The target is a SnoaL-like domain-containing protein from Lentilactobacillus: MSEKEQTINQYFQLSDQASKSQAALHSIIELFADDAEIFGATGETCAGTKAITNFFTDFFNRNVKLKHLCHVFMADNHYKAEWAVSGQKKTGDLFALHGYDTYEFDSTNHIKYLKVTIAN

The starting binder is a nanobody, numbered sequentially along its chain: QVQLQESGGGLEQPGGSLRLSCATSGVSSRRLIMGWYRQAPGKQRELVATFGSRLGADYADFVEGRFTISRDNAKNTVYLQMNGLRPEDTAVYYCHAALWDAATNEELHYWGQGTQVTVSS

Predicted starting complex, target first:
Amino acid sequence: MSEKEQTINQYFQLSDQASKSQAALHSIIELFADDAEIFGATGETCAGTKAITNFFTDFFNRNVKLKHLCHVFMADNHYKAEWAVSGQKKTGDLFALHGYDTYEFDSTNHIKYLKVTIAN
Amino acid sequence: QVQLQESGGGLEQPGGSLRLSCATSGVSSRRLIMGWYRQAPGKQRELVATFGSRLGADYADFVEGRFTISRDNAKNTVYLQMNGLRPEDTAVYYCHAALWDAATNEELHYWGQGTQVTVSS
Repeated sequence: MSEKEQTINQYFQLSDQASKSQAALHSIIELFADDAEIFGATGETCAGTKAITNFFTDFFNRNVKLKHLCHVFMADNHYKAEWAVSGQKKTGDLFALHGYDTYEFDSTNHIKYLKVTIAN
Repeated sequence: QVQLQESGGGLEQPGGSLRLSCATSGVSSRRLIMGWYRQAPGKQRELVATFGSRLGADYADFVEGRFTISRDNAKNTVYLQMNGLRPEDTAVYYCHAALWDAATNEELHYWGQGTQVTVSS
């Protein structure tokens, strides 16, 4: 398993813990480069450490339970993940989603680019 | 191995100030969530403040703006500046650190030995 695949697997493991562990929240943010960009599924765009921190802090405040399955693969010269998640929002509402991520990494194995797409 | 060493406690008058220090070793302080907890006699240990390099500072409601947590990265030291001290602030103050361990998929916790703060009544 490559170092980049390990990082993506850690991202999903941390995503399942970050709503209930500040250390997990801190760690998932640390996976990203200081100048990273995230393109979220709802059209949200984040660039740089402050925006990424706010994005994840807000996300895990709104989504209090999450459980992911993921499959990491290579396509079009990028690392990608197909994922499925079940979750519960802070309002109590349950949901399930299926989607795909596209990743790029910097030379220090930090995520520099993440694009999230919801599948139908 | 993560180790935490507190200092700076003591006796003070109401309205006075103290600055607590917590030196860390064994891991980069950037990776830690640092915090201060306190425990008065007969009471449960309670959170005072936390600091993470990405998450910033957060404070318990009872602090009411009187305390400030900060970090000196060059010294691997976290500070708690305590102003407007009150007799109810009398407690042993513990430095705390939390770290996510990816290998075991668990949150790890480290505690200092504590430093006494006493505010005369």

The site is mostly helical, taking in target residues from Q10 to D34, plus T49 and T53. The binder's CDR3 lies against the target's L14, Q17, A23 and A24, while CDR1 and CDR2 gather around the target's H26 and acidic E30 and D34. All structures and binding effects here are computed; nothing has been measured. Each mutant is compared with the parent sequence, meaning the best design so far.

The first mutant carries L55Y and L99T, and its predicted affinity decreases. In CDR2, L55 rests against the target's L25 and H26, whereas tyrosine finds no stable contact, perhaps because its rigid ring fits poorly. Position 99 only grazes the target either way. The binder's S53 also loses its hydrogen bond to target H26.

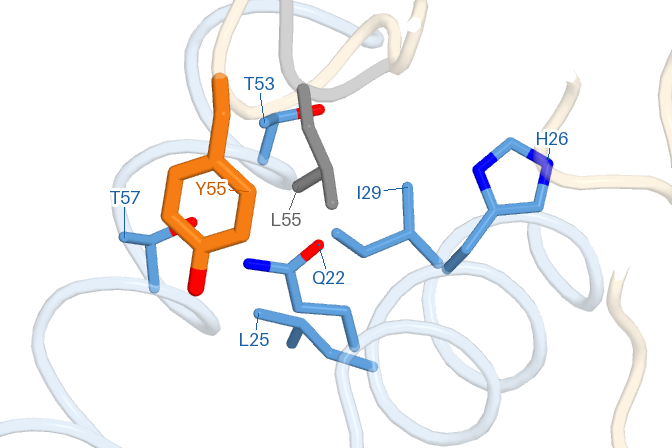
L55Y near target L25 and H26, with the old side chain gray, the new one orange and target residues blue. Here and below, any dashes link polar atoms that lie close in one sampled model; the discussion ignores those that don't recur across predictions.

With L32M, R54K and A102L together, predicted affinity increases, making this the parent sequence. In CDR3, A102 scarcely reaches the target's Q10, but leucine covers Q10, Q13 and L14, and its backbone hydrogen-bonds to Q13. K54 keeps arginine's salt bridge to target D34 but not the one to E30, and position 32 stays peripheral. The added packing is a plausible cause, though no replacement is tested alone.

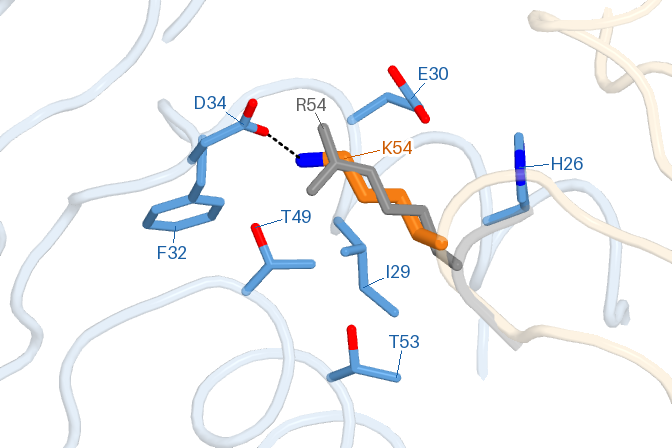
R54K beside target I29, E30, D34 and T49.

E107V scores far below the parent sequence. The CDR3 glutamate hydrogen-bonds to the target's S21 and lies against A23; with valine, no reliable bound structure emerges. A short, nonpolar side chain cannot make that bond, which may be what secures the loop.

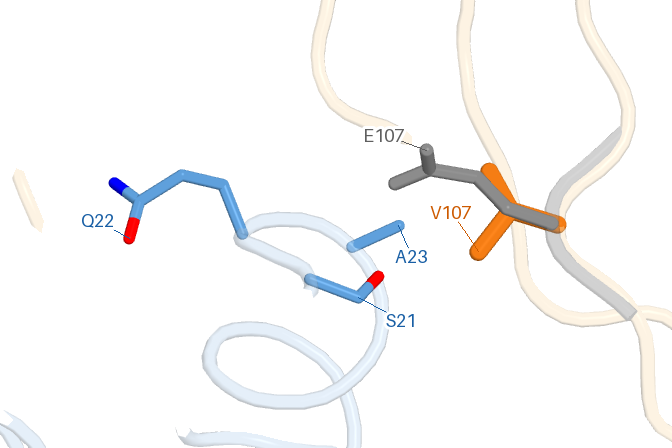
E107V, laid onto the earlier design's pose, near target S21, Q22 and A23.

Combining G52A and L102Y increases predicted affinity, and both are carried forward. Alanine's methyl group settles against the target's H26, which glycine only brushes. Y102 retains leucine's packing with target Q10 and L14 and the backbone bond to Q13. The mutant improves despite losing the hydrogen bonds from binder S53 to target H26, so closer packing may compensate.

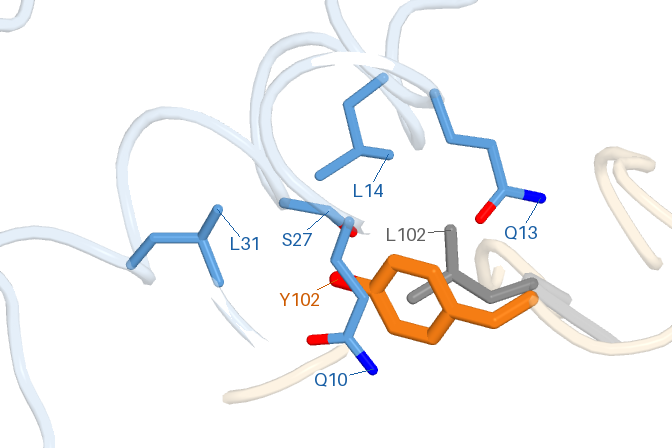
L102Y with target Q10, Q13 and L14.

Y102H lowers predicted affinity. Histidine still touches the target's Q10 and L14, but the backbone bond to target Q13 disappears, as do the binder's N105 contacts with that residue. The smaller, more polar ring may seat the loop less well.

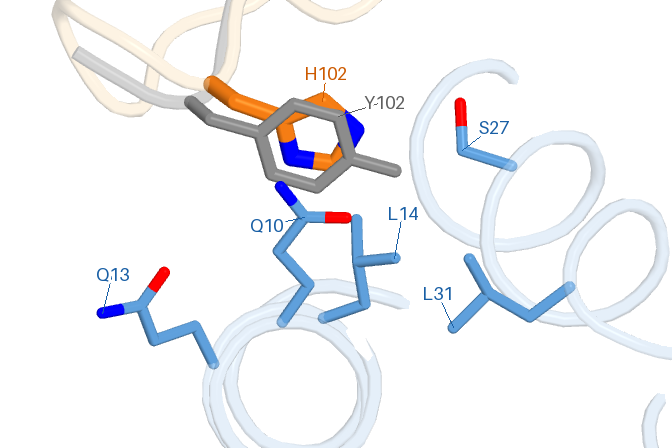
Y102H with target Q10, Q13 and L14.

Y102Q also scores below the parent sequence. Of tyrosine's target partners, glutamine keeps only Q10, giving up L14 and the bond to Q13. Together with histidine, this suggests that the position prefers a substantial hydrophobic surface.

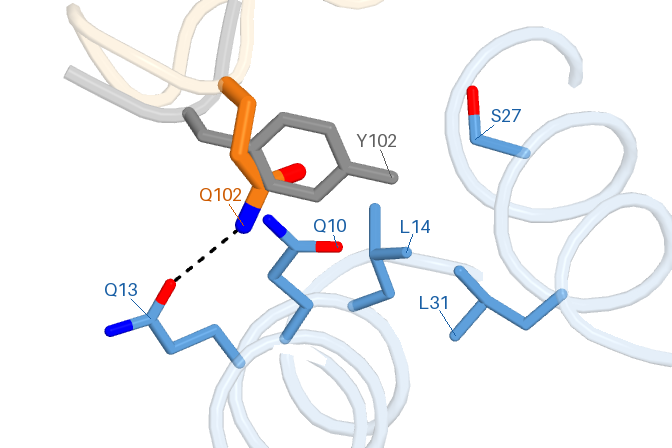
Y102Q near target Q10, Q13 and L14.

For W100F, predicted affinity increases, and the mutant becomes the parent sequence. Phenylalanine preserves tryptophan's contacts with the target's L14, Q17, A23 and A24, exchanging S21 for Q13. Nearby, binder Y102 now packs against target Q13, and binder N105 shifts its packing to target Q17. The smaller ring seems to let CDR3 fit more closely.

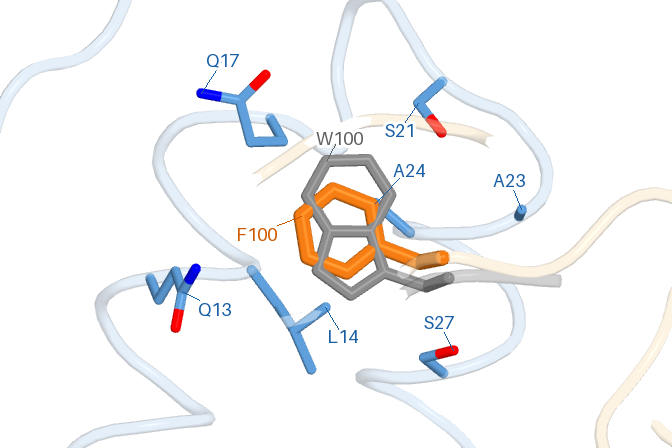
W100F among target L14, Q17, A23 and A24.

The pair I33N and Y102E scores far below the parent sequence, and the complex can no longer be modelled with confidence. I33, in CDR1, normally lies across the target's Q22, A23 and H26, while Y102 covers Q10, Q13 and L14. Both replacements put polar groups where hydrophobic surface was packed, and either could be responsible.

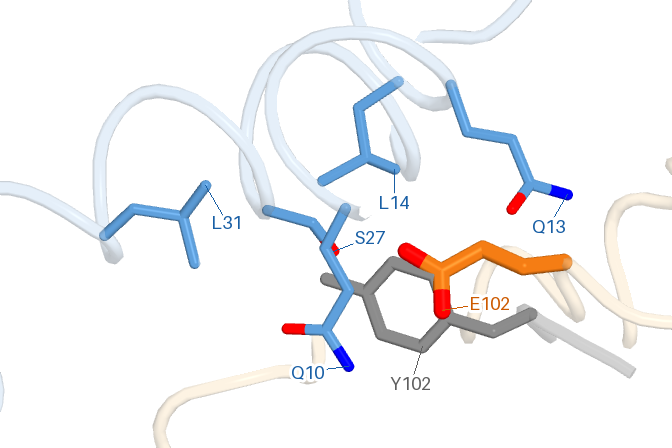
Y102E near target Q10, Q13 and L14.

Predicted affinity falls sharply with M32Y, I33T and F100W. Threonine hydrogen-bonds to the target's H26 but loses isoleucine's packing there and on Q22 and A23. Tryptophan restores a residue already seen to be less favorable, and Y32 stays as marginal as methionine. The new hydrogen bond evidently does not offset the combined losses.

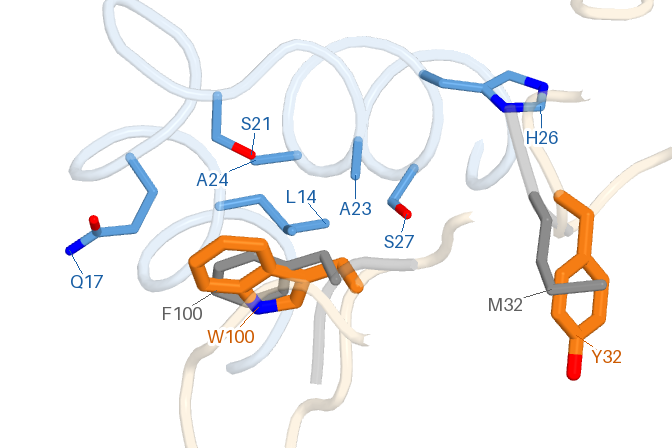
F100W and M32Y with target L14, Q17, A24 and H26.

A mutant bearing R31Q, A52R and F100L scores far below the parent sequence, with no dependable binding geometry. R31 has little contact to lose. Arginine may be too large for the space A52 occupies beside target H26, and leucine may cover target L14 and Q17 less well than a ring, but these effects cannot be separated.

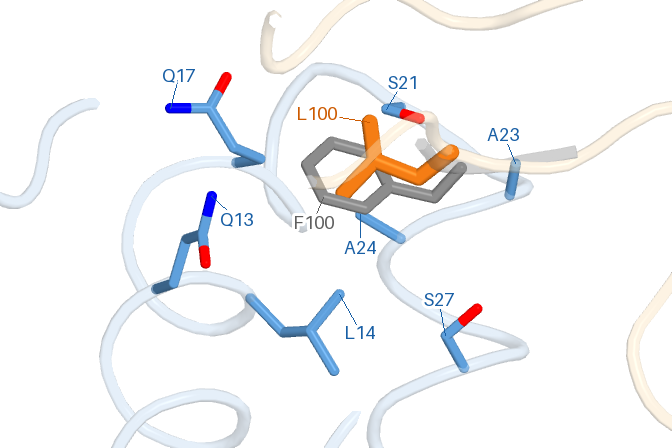
F100L near target L14, Q17, A23 and A24.

L55M with D58K raises predicted affinity, and both enter the parent sequence. L55 by now touches only H26 on the target, whereas the flexible methionine also reaches L25 and I29, a good match for those aliphatic side chains. Position 58 has no stable contact before or after, although its charge reversal could help at a distance near the target's acidic residues.

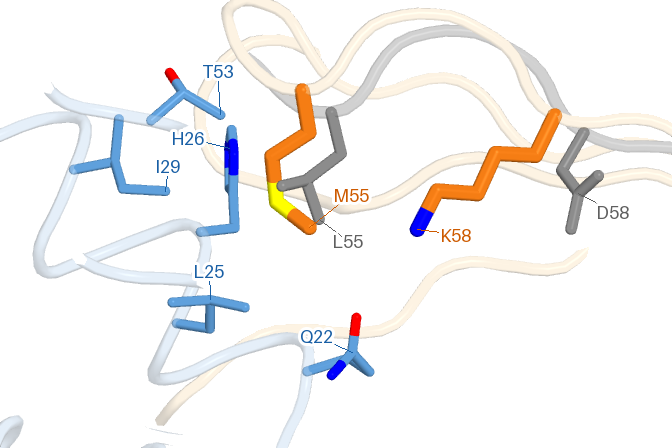
L55M and D58K, shown with target L25, H26 and I29.

N105Y brings a large decrease in predicted affinity. The CDR3 asparagine hydrogen-bonds to the target's Q13 and lies against Q17. Tyrosine merely leans on Q13, and binder Y102 loses its backbone bond to that residue too. A compact amide appears to support a network that the bulky ring disrupts.

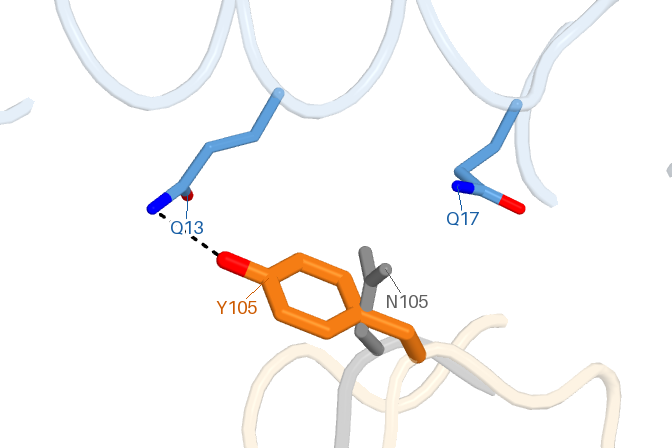
N105Y beside target Q13 and Q17.

Together, I33R, A52G and S53T score far below the parent sequence and yield no trustworthy complex. Arginine brings length and charge where I33 meets the target's Q22, A23 and H26, and glycine removes the methyl group beside H26. S53 makes only glancing contact. Disturbed packing around target H26 is a likely explanation.

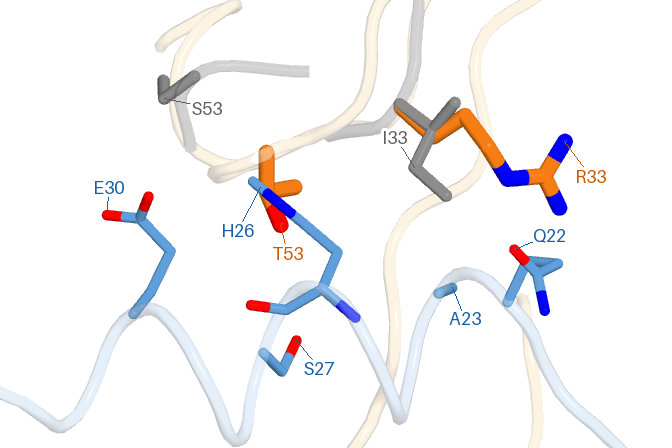
I33R and S53T, laid onto the earlier design's pose, near target Q22, H26 and E30.

With I33L, K54R and F100W, predicted affinity decreases. R54 keeps lysine's target contacts and adds a salt bridge to E30 and a hydrogen bond to the I29 backbone. However, L33 holds only target Q22, releasing A23 and H26, and W100 again loses target A23. The extra polar contacts do not rescue this combination, though arginine itself may be harmless.

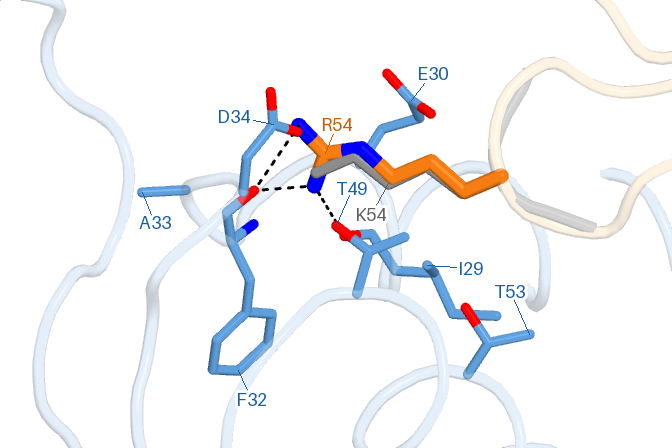
K54R with target I29, E30, F32 and D34.

L99F, F100I and N105Q together decrease predicted affinity steeply. Position 99 remains at the margin, and I100 loses phenylalanine's contact with target Q17. The longer Q105 hydrogen-bonds to the target's Q10 and Q17 instead of Q13, while binder Y102 loses its backbone bond to target Q13. As with N105Y, disruption around that glutamine may contribute.

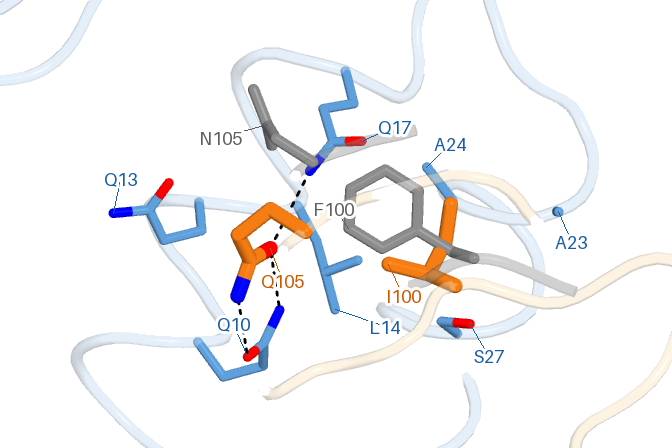
F100I and N105Q with target Q10, Q13, L14 and Q17.

The best design carries L32M, G52A, R54K, L55M, D58K, W100F and A102Y. Its modelled interface is confident, and its predicted affinity is far above that of the start: QVQLQESGGGLEQPGGSLRLSCATSGVSSRRMIMGWYRQAPGKQRELVATFASKMGAKYADFVEGRFTISRDNAKNTVYLQMNGLRPEDTAVYYCHAALFDYATNEELHYWGQGTQVTVSS

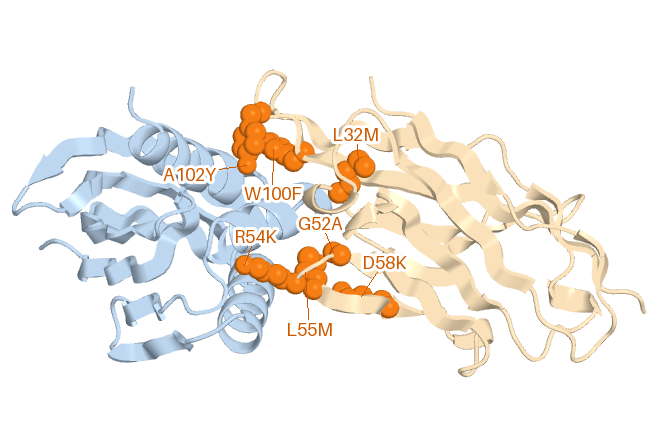
The final complex, with the target pale blue, the binder pale orange and side chains that differ from the start as orange spheres.

Against this target, the predictions favor close hydrophobic packing supported by well-placed polar groups. In CDR3, they favor phenylalanine at 100 over the target's L14, Q17, A23 and A24, and a large, mostly hydrophobic residue such as tyrosine at 102 beside target Q10 and L14. Binder N105 and E107 supply hydrogen bonds to target Q13 and S21, respectively. Around the target's H26, the preferred binder residues are isoleucine at 33, alanine at 52 and methionine at 55, with a positive side chain at 54 facing target D34, although the evidence for these comes from combined replacements.

The predictions argue against histidine or glutamine at binder position 102, tryptophan at 100, tyrosine at 105 and valine at 107, and less directly against polar residues at 33. They also discourage giving up well-fitted packing for an extra hydrogen bond or salt bridge.